A single acidic side chain, a glutamate on a helix, sits at the centre of this binding site, with nonpolar and positively charged neighbours around it. The target is an NTF2-related export protein from Tylenchoidea, and the binder is a nanobody. The structures and outcomes below are all computer predictions, not measurements.

Target sequence: MSSSISSKVKLDQEVCADADKLVRLYTELADLRRNKIINLYSSNGPQLIWNGNCYSGLTEIGSFWDNLPSTQHEVICLDAHRIDPTSDDMSIVVLSMGKVTIGGLTHAYNQSLVLILEDGTYKVKSDTYRLMD

Starting nanobody: QVQLVESGGGSVQAGGSLRLSCAASGVSLNIGLMGWFRQAPGKQREFVAAISIAFDAIYYADSVKGRFTITRDNAKNTMYLQMDSLKPEDTAVYYCNARISIRGRVYRQYWGQGTQVTVSS

Co-folded model of the target and the binder:
Amino acid sequence: MSSSISSKVKLDQEVCADADKLVRLYTELADLRRNKIINLYSSNGPQLIWNGNCYSGLTEIGSFWDNLPSTQHEVICLDAHRIDPTSDDMSIVVLSMGKVTIGGLTHAYNQSLVLILEDGTYKVKSDTYRLMD
Amino acid sequence: QVQLVESGGGSVQAGGSLRLSCAASGVSLNIGLMGWFRQAPGKQREFVAAISIAFDAIYYADSVKGRFTITRDNAKNTMYLQMDSLKPEDTAVYYCNARISIRGRVYRQYWGQGTQVTVSS
């Protein structure tokens, strides 16, 4: 009984660590190695919604990133949890907020990610990204 | 509490070399990335080079590849930028940048005060 409660806390910490690692890599690639950010997305039907505009699949998402002006991210808040902690599904929802400078203008942003486990690595299945202000 | 201190700037003739250094200081620093940006008068700040400690990677802007080399002293929170074959176009204020997690979940970007590099033809 107490080991079950302790195991739950440990799993939550691991989920947050996995989400933090993915978001840090996301911002490094977006900001400093843009041509590699597409590798973070699932090979199986990924979606990006950028300020309400929908991009489906690796080709459209890759083209979007290639055409976006350079960015510099600062991550201020990050929360994560398993979508269904009672199942074998390891998928994670991530809520992230911070600031992004695009083309010399700084915006607050919110981001929601759905991460799925593909061949031992978390990949972005759904990416909803919105500039605030 | 967190400070980034640049040094090594100065004036050189085209074709010359300079070595910049940046030391990070503070308590319990978890540095994920250290790098350099530069800003010439009337232009936007632009990326130069970075070392990702978190992901063991090195990034260079296309304009400096093959001429600049970024390294890190593993025993210290100090990084260096060796700048060779300098051109007048490299003239700028160079800023040290770091991504640092203070409490493990969130990182912030920190900036140095800048060091002037001037390359005369």
């Amino acid at each position: 009984m107490s080991s079950s409660i302790s195991s739950k806390v440990k799993l939550d910490q691991e989920v947050c660590a996995d989400a933090d690692k993915l978001v840090r890599l996301y911002t490094e690639l977006a900001d400093l190695r843009r041509n590699k950010i597409i590798n973070l997305y699932s090979s199986n039907g990924p979606q990006l919604i950028w300020n309400g505009n929908c991009y489906s699949g690796l080709t459209e998402i890759g083209s979007f990133w290639d055409n976006l002006p350079s960015t510099q991210h600062e991550v201020i808040c990050l929360d994560a949890h398993r979508i269904d902690p009672t199942s074998d599904d390891m998928s994670i929802v991530v809520l992230s907020m911070g600031k992004v400078t695009i083309g010399g203008l700084t915006h607050a942003y919110n981001q929601s990610l759905v991460l799925i486990l593909e061949d031992g690595t978390y990949k972005v299945k759904s990416d909803t990204y919105r500039l605030m202000d | 509490q967190v400070q980034l201190v640049e040094s090594g700037g100065g004036s050189v003739q085209a074709g010359g070399s300079l070595r910049l250094s940046c030391a990070a200081s503070g308590v319990s620093l978890n540095i994920g990335l250290m790098g350099w940006f530069r800003q010439a008068p009337g232009k936007q700040r632009e990326f130069v080079a970075a070392i990702s400690i978190a992901f063991d990677a090195i990034y260079y802007a296309d304009s400096v590849k093959g001429r600049f080399t970024i390294t890190r002293d593993n025993a210290k929170n100090t990084m260096y930028l060796q700048m060779d074959s300098l051109k007048p176009e490299d003239t700028a204020v160079y800023y040290c940048n770091a991504r640092i997690s203070i409490r493990g979940r969130v990182y912030r970007q920190y900036w140095g005060q800048g060091t002037q590099v001037t390359v005369s033809s």

Numbering runs sequentially along each chain, not by an antibody scheme. The glutamate is the target's E28. In the starting model, binder residues L33 (CDR1) and F55 (CDR2) packed against it, while S52 and Y59 (CDR2) hydrogen-bonded to it. CDR3 reached further: R99 formed a salt bridge with the target's D31, and Y107 and Q109 met the strand running from Q72 to L78.

## Trial 1: Y59F, S101G, R105Y

In this model, Y59F, S101G and R105Y together appeared to leave the binder much worse at binding the target than the starting design. Y59 had hydrogen-bonded to E28, S101 (CDR3) to the target's R24, and R105 (CDR3) had packed on C16. The candidate could not be placed with confidence. Two mutations removed side-chain hydroxyls, which may have cost those hydrogen bonds, but the three effects cannot be separated. The starting design remained the best.

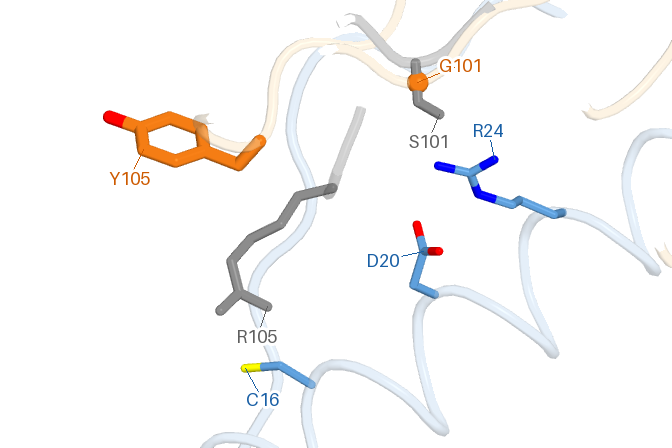
R105Y and S101G near target residues C16, D20 and R24, with old side chains gray, new ones orange and the target's blue. Here and below, any dashes link polar atoms that lie close in one sampled model; the text follows the consensus of the predictions, so the two can differ.

## Trial 2: L33Q

The thing to know about L33Q is that it was predicted to weaken the interaction with the target greatly, compared with the best design so far. L33 had packed on the target's E28 and L32. With glutamine there, the model gave no reliable placement. A polar side chain probably suits the nonpolar L32 poorly. The mutation was dropped.

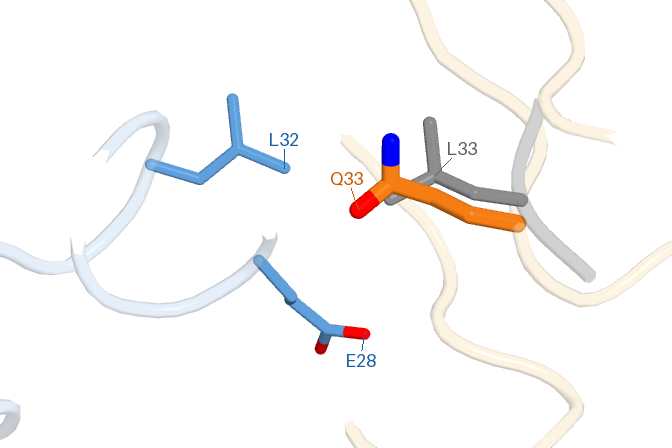
L33Q beside target residues E28 and L32.

## Trial 3: F55P

Bottom line on F55P: much poorer predicted binding than the best design so far. F55 had spread over the target's K21, R24, L25 and E28, the broadest side-chain packing in CDR2. Proline is smaller and not aromatic, so it probably could not cover the same surface, and no trustworthy pose emerged. F55 stayed.

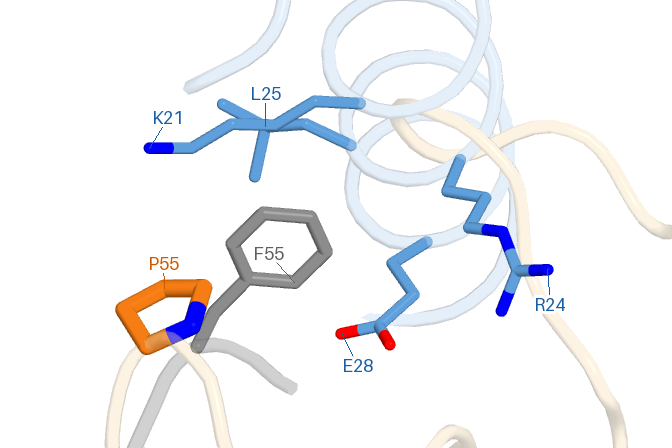
F55P among target residues K21, R24, L25 and E28.

## Trial 4: S52N

With S52N, the binder was predicted to bind the target far less readily than the best design so far. S52 had hydrogen-bonded to E28. Asparagine is also polar and could in principle do the same, yet the model found no dependable pose. The contacts do not explain so large a loss. S52 was kept.

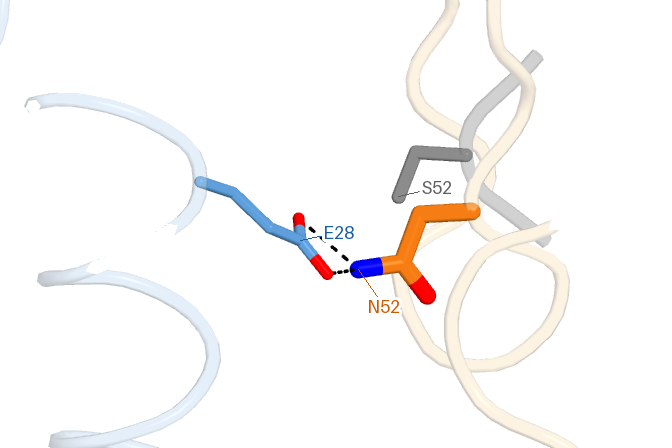
S52N beside target residue E28.

## Trial 5: Y107F

For Y107F, relative to the best design so far, predicted binding improved. Y107 had hydrogen-bonded to the target's T27 and to the backbone of H73, while packing on R24, E74 and V75. F107 gave up those side-chain hydrogen bonds but packed on T27, H73, E74 and V75, and its backbone paired with that of V75. Elsewhere, Y59 now also packed on E28, and Q109 on E74. A less polar ring probably suits this patch better. F107 was carried forward.

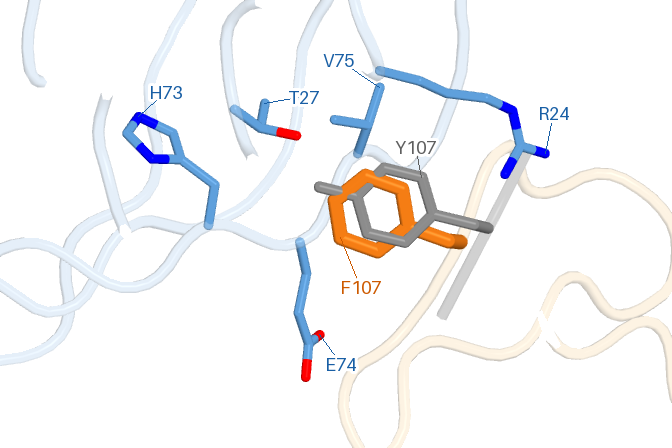
Y107F among target residues R24, T27, H73, E74 and V75.

## Trial 6: A54D, R105G, V106A

In this model, A54D, R105G and V106A together appeared to leave the binder better at binding the target than the best design so far. A54 (CDR2) had made little contact; D54 formed a salt bridge with R24, though it also lay near the like-charged E28. G105 made a backbone hydrogen bond to D20. V106 had packed on V75 and C77 and made a backbone hydrogen bond to R24; A106 packed on I76 instead. The new pairing of opposite charges may have helped, but the gain belongs to the set. All three mutations were carried forward.

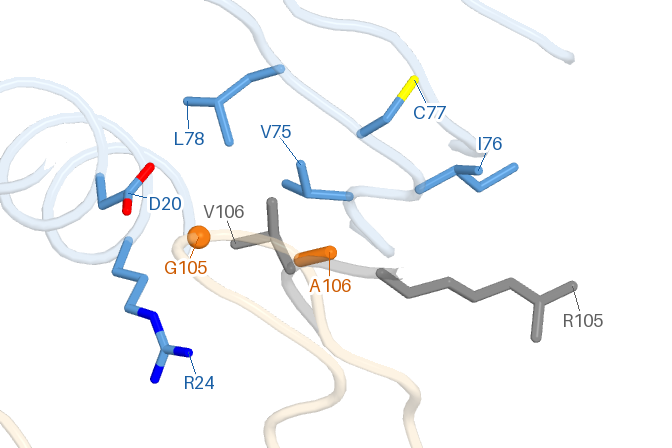
V106A and R105G near target residues D20, R24, V75, I76, C77 and L78.

## Trial 7: G32Y, S101N, G104P

The thing to know about G32Y, S101N and G104P is that together they were predicted to weaken the interaction with the target, compared with the best design so far. Y32 (CDR1) gained packing on R24, and F107 gained packing on D20 and V23. However, S101 and the backbone of G104 had each hydrogen-bonded to R24, and neither replacement did. Losing those polar contacts may have outweighed the new packing, though the mutations cannot be judged singly. None was kept.

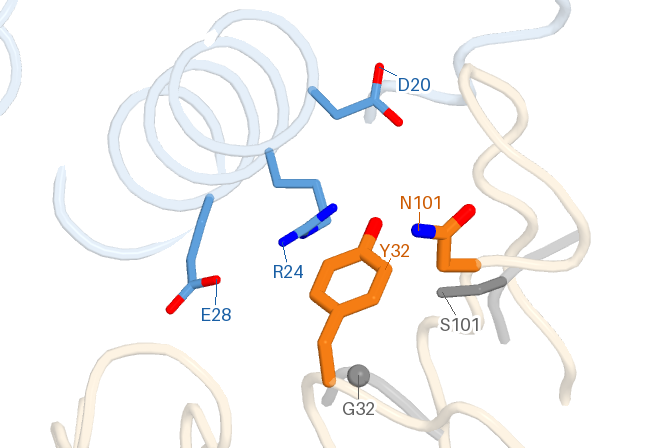
G32Y and S101N near target residues D20, R24 and E28.

## Trial 8: D54E, F107Y, Q109N

Bottom line on D54E, F107Y and Q109N: poorer predicted binding than the best design so far. E54 kept the salt bridge with R24, and Y107 regained hydrogen bonds to T27 and the backbone of H73 while still packing well. N109 fared differently: Q109 had hydrogen-bonded to Q72, H73 and E74, and its replacement made only slight contact with them. Asparagine's shorter side chain may be the reason, but the trial does not isolate it. The best design was unchanged.

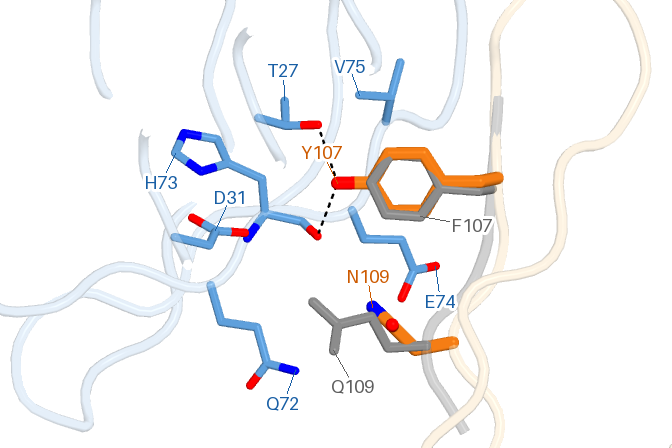
F107Y and Q109N among target residues T27, D31, Q72, H73, E74 and V75.

## Trial 9: R99H

With R99H, the binder was predicted to bind the target far less readily than the best design so far. R99 had held D31 through a salt bridge and T27 through a hydrogen bond. H99 made neither contact; the whole pose moved, and the histidine packed on L95, M97 and N110. Histidine is smaller and carries less positive charge, so it probably could not replace the link to D31. R99 was retained.

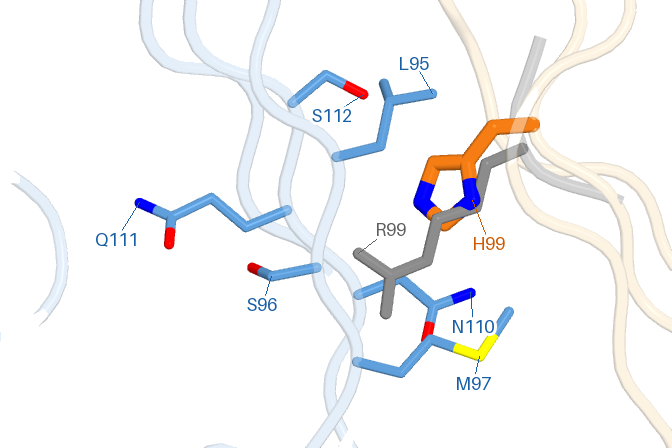
R99H near target residues L95, S96, M97, N110, Q111 and S112, with the old binder laid onto the new pose.

## Trial 10: A50D, Y59H, S101G

For A50D, Y59H and S101G, relative to the best design so far, predicted binding deteriorated sharply. A50 (CDR2) had only brushed L32, Y59 had hydrogen-bonded to E28 and packed on E28, L32 and R33, and S101 had hydrogen-bonded to R24. No confident placement followed. A charged D50 beside the nonpolar L32 is one plausible problem, but the blame cannot be divided. All three were discarded.

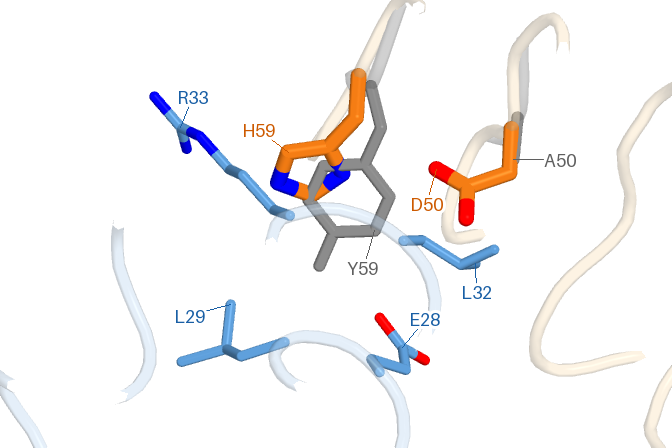
Y59H and A50D near target residues E28, L29, L32 and R33.

## Trial 11: F55I, R99S, G104D

In this model, F55I, R99S and G104D together appeared to leave the binder much worse at binding the target than the best design so far. They replaced an aromatic ring lying on K21, R24, L25 and E28, the partner of D31, and a glycine whose backbone hydrogen-bonded to R24. The binder's position became uncertain. Serine has no charge to offer D31, which may have contributed. The best design stood.

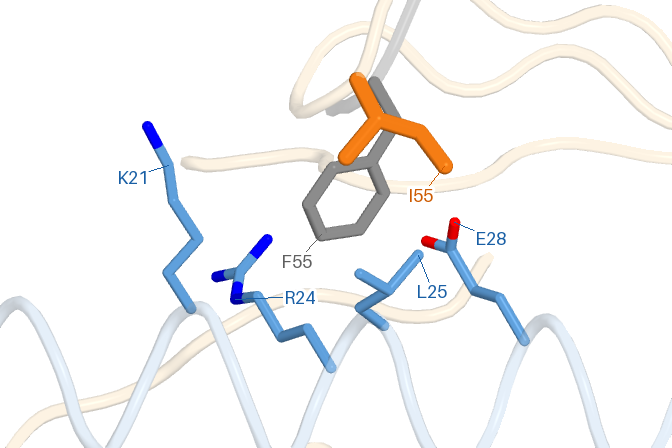
F55I among target residues K21, R24, L25 and E28.

## Trial 12: S52R

The thing to know about S52R is that it was predicted to weaken the interaction with the target, compared with the best design so far. R52 exchanged the hydrogen bond to E28 for a salt bridge, but it also came close to the like-charged R24. D54 lost its salt bridge with R24, and L33 no longer packed on L32. Crowding positive charge near R24 probably offset the new attraction. S52 stayed again.

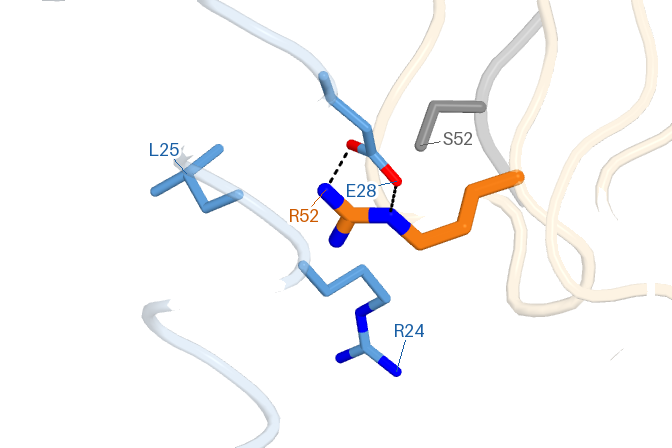
S52R near target residues R24, L25 and E28.

## Trial 13: F107Q

Bottom line on F107Q: poorer predicted binding than the best design so far. Q107 hydrogen-bonded to T27 and kept the backbone pairing with V75, but packed only on V75, no longer on T27, H73 or E74. Backbone hydrogen bonds from G104 to R24 and from G105 to D20 also disappeared. A polar, non-aromatic side chain probably covers this patch less well. F107 was kept.

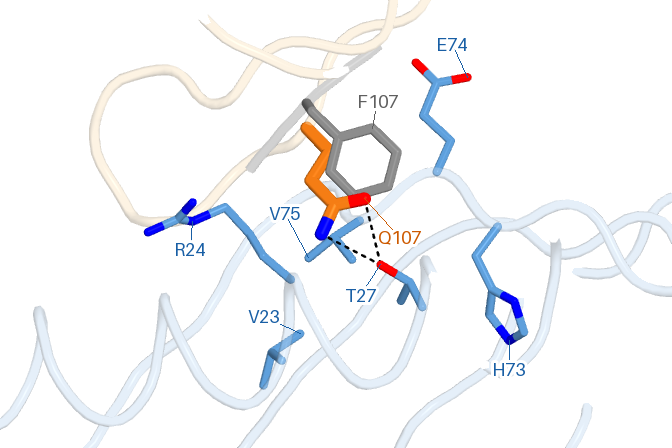
F107Q among target residues V23, R24, T27, H73, E74 and V75.

## Trial 14: F55Y, Y59F, F107L

With F55Y, Y59F and F107L, the binder was predicted to bind the target far less readily than the best design so far. The three sites had supplied packing on the helix, a hydrogen bond to E28 and packing on the strand. No believable pose was found. Leucine lacks an aromatic ring and phenylalanine lacks tyrosine's hydroxyl, so either change may have hurt. Nothing was carried forward.

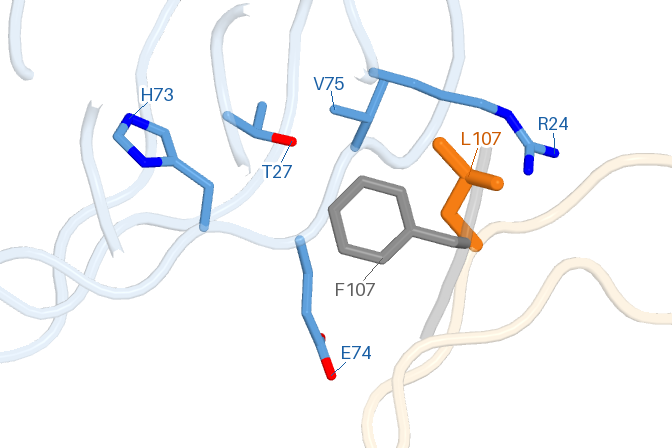
F107L among target residues R24, T27, H73, E74 and V75.

## Trial 15: A50T, R99K, S101R

For A50T, R99K and S101R, relative to the best design so far, predicted binding deteriorated sharply. R99 had paired with D31, and S101 had hydrogen-bonded to R24; the new pose was too uncertain to read. Lysine keeps arginine's positive charge, but R101 would add another near R24, a possible source of repulsion. The mutations were not separated, and none was retained.

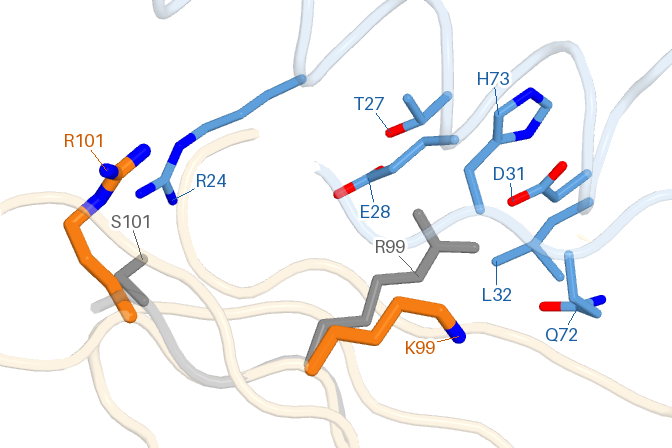
R99K and S101R near target residues R24, T27, E28, D31, L32, Q72 and H73.

## Trial 16: Q109E

In this model, Q109E appeared to leave the binder much worse at binding the target than the best design so far. E109 still hydrogen-bonded to Q72, but the hydrogen bonds to H73 and E74 were gone, as was the packing on E74. The added negative charge was probably repelled by E74. Q109 was kept.

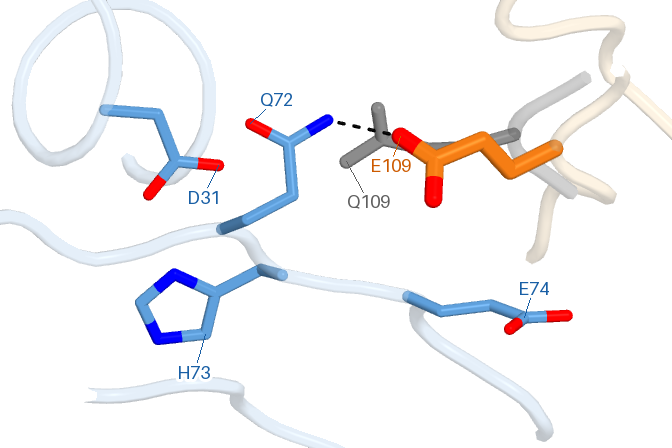
Q109E near target residues D31, Q72, H73 and E74.

The overall best was therefore the design carrying A54D, R105G, V106A and Y107F, predicted to bind far better than the starting nanobody.

Final sequence: QVQLVESGGGSVQAGGSLRLSCAASGVSLNIGLMGWFRQAPGKQREFVAAISIDFDAIYYADSVKGRFTITRDNAKNTMYLQMDSLKPEDTAVYYCNARISIRGGAFRQYWGQGTQVTVSS

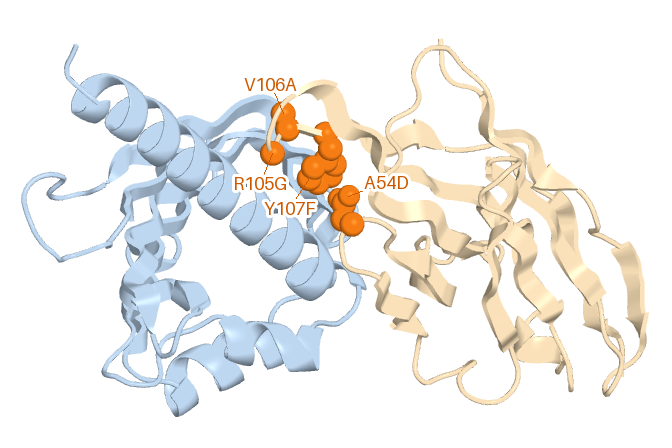
The whole final complex, target pale blue and binder pale orange, with the side chains changed from the start as orange spheres.

## What this target wants from a binder

The predictions favor a binder that covers the helix around E28 and lines the neighbouring strand. At position 33 they favor a nonpolar side chain against L32, and at 52 a small serine beside E28; both larger polar replacements did worse. Position 55 favors phenylalanine over the helix. Tyrosine at 59 looks valuable, though its replacements were tried only in company.

In CDR3, R99 appears important for holding D31, and mere positive charge may not suffice. Position 107 favors phenylalanine: glutamine did worse alone, while leucine and a return to tyrosine were tested only in groups. Q109 should keep both its length and its neutrality, though the case for length rests on a grouped trial. S101 and G104, both linked to R24, are best left alone, again on grouped evidence. An acid at 54 can pair with R24, and small residues at 105 and 106 are tolerated, but their separate contributions remain unknown.

Avoid extra positive charge near R24, negative charge near E74, and polar side chains against L32.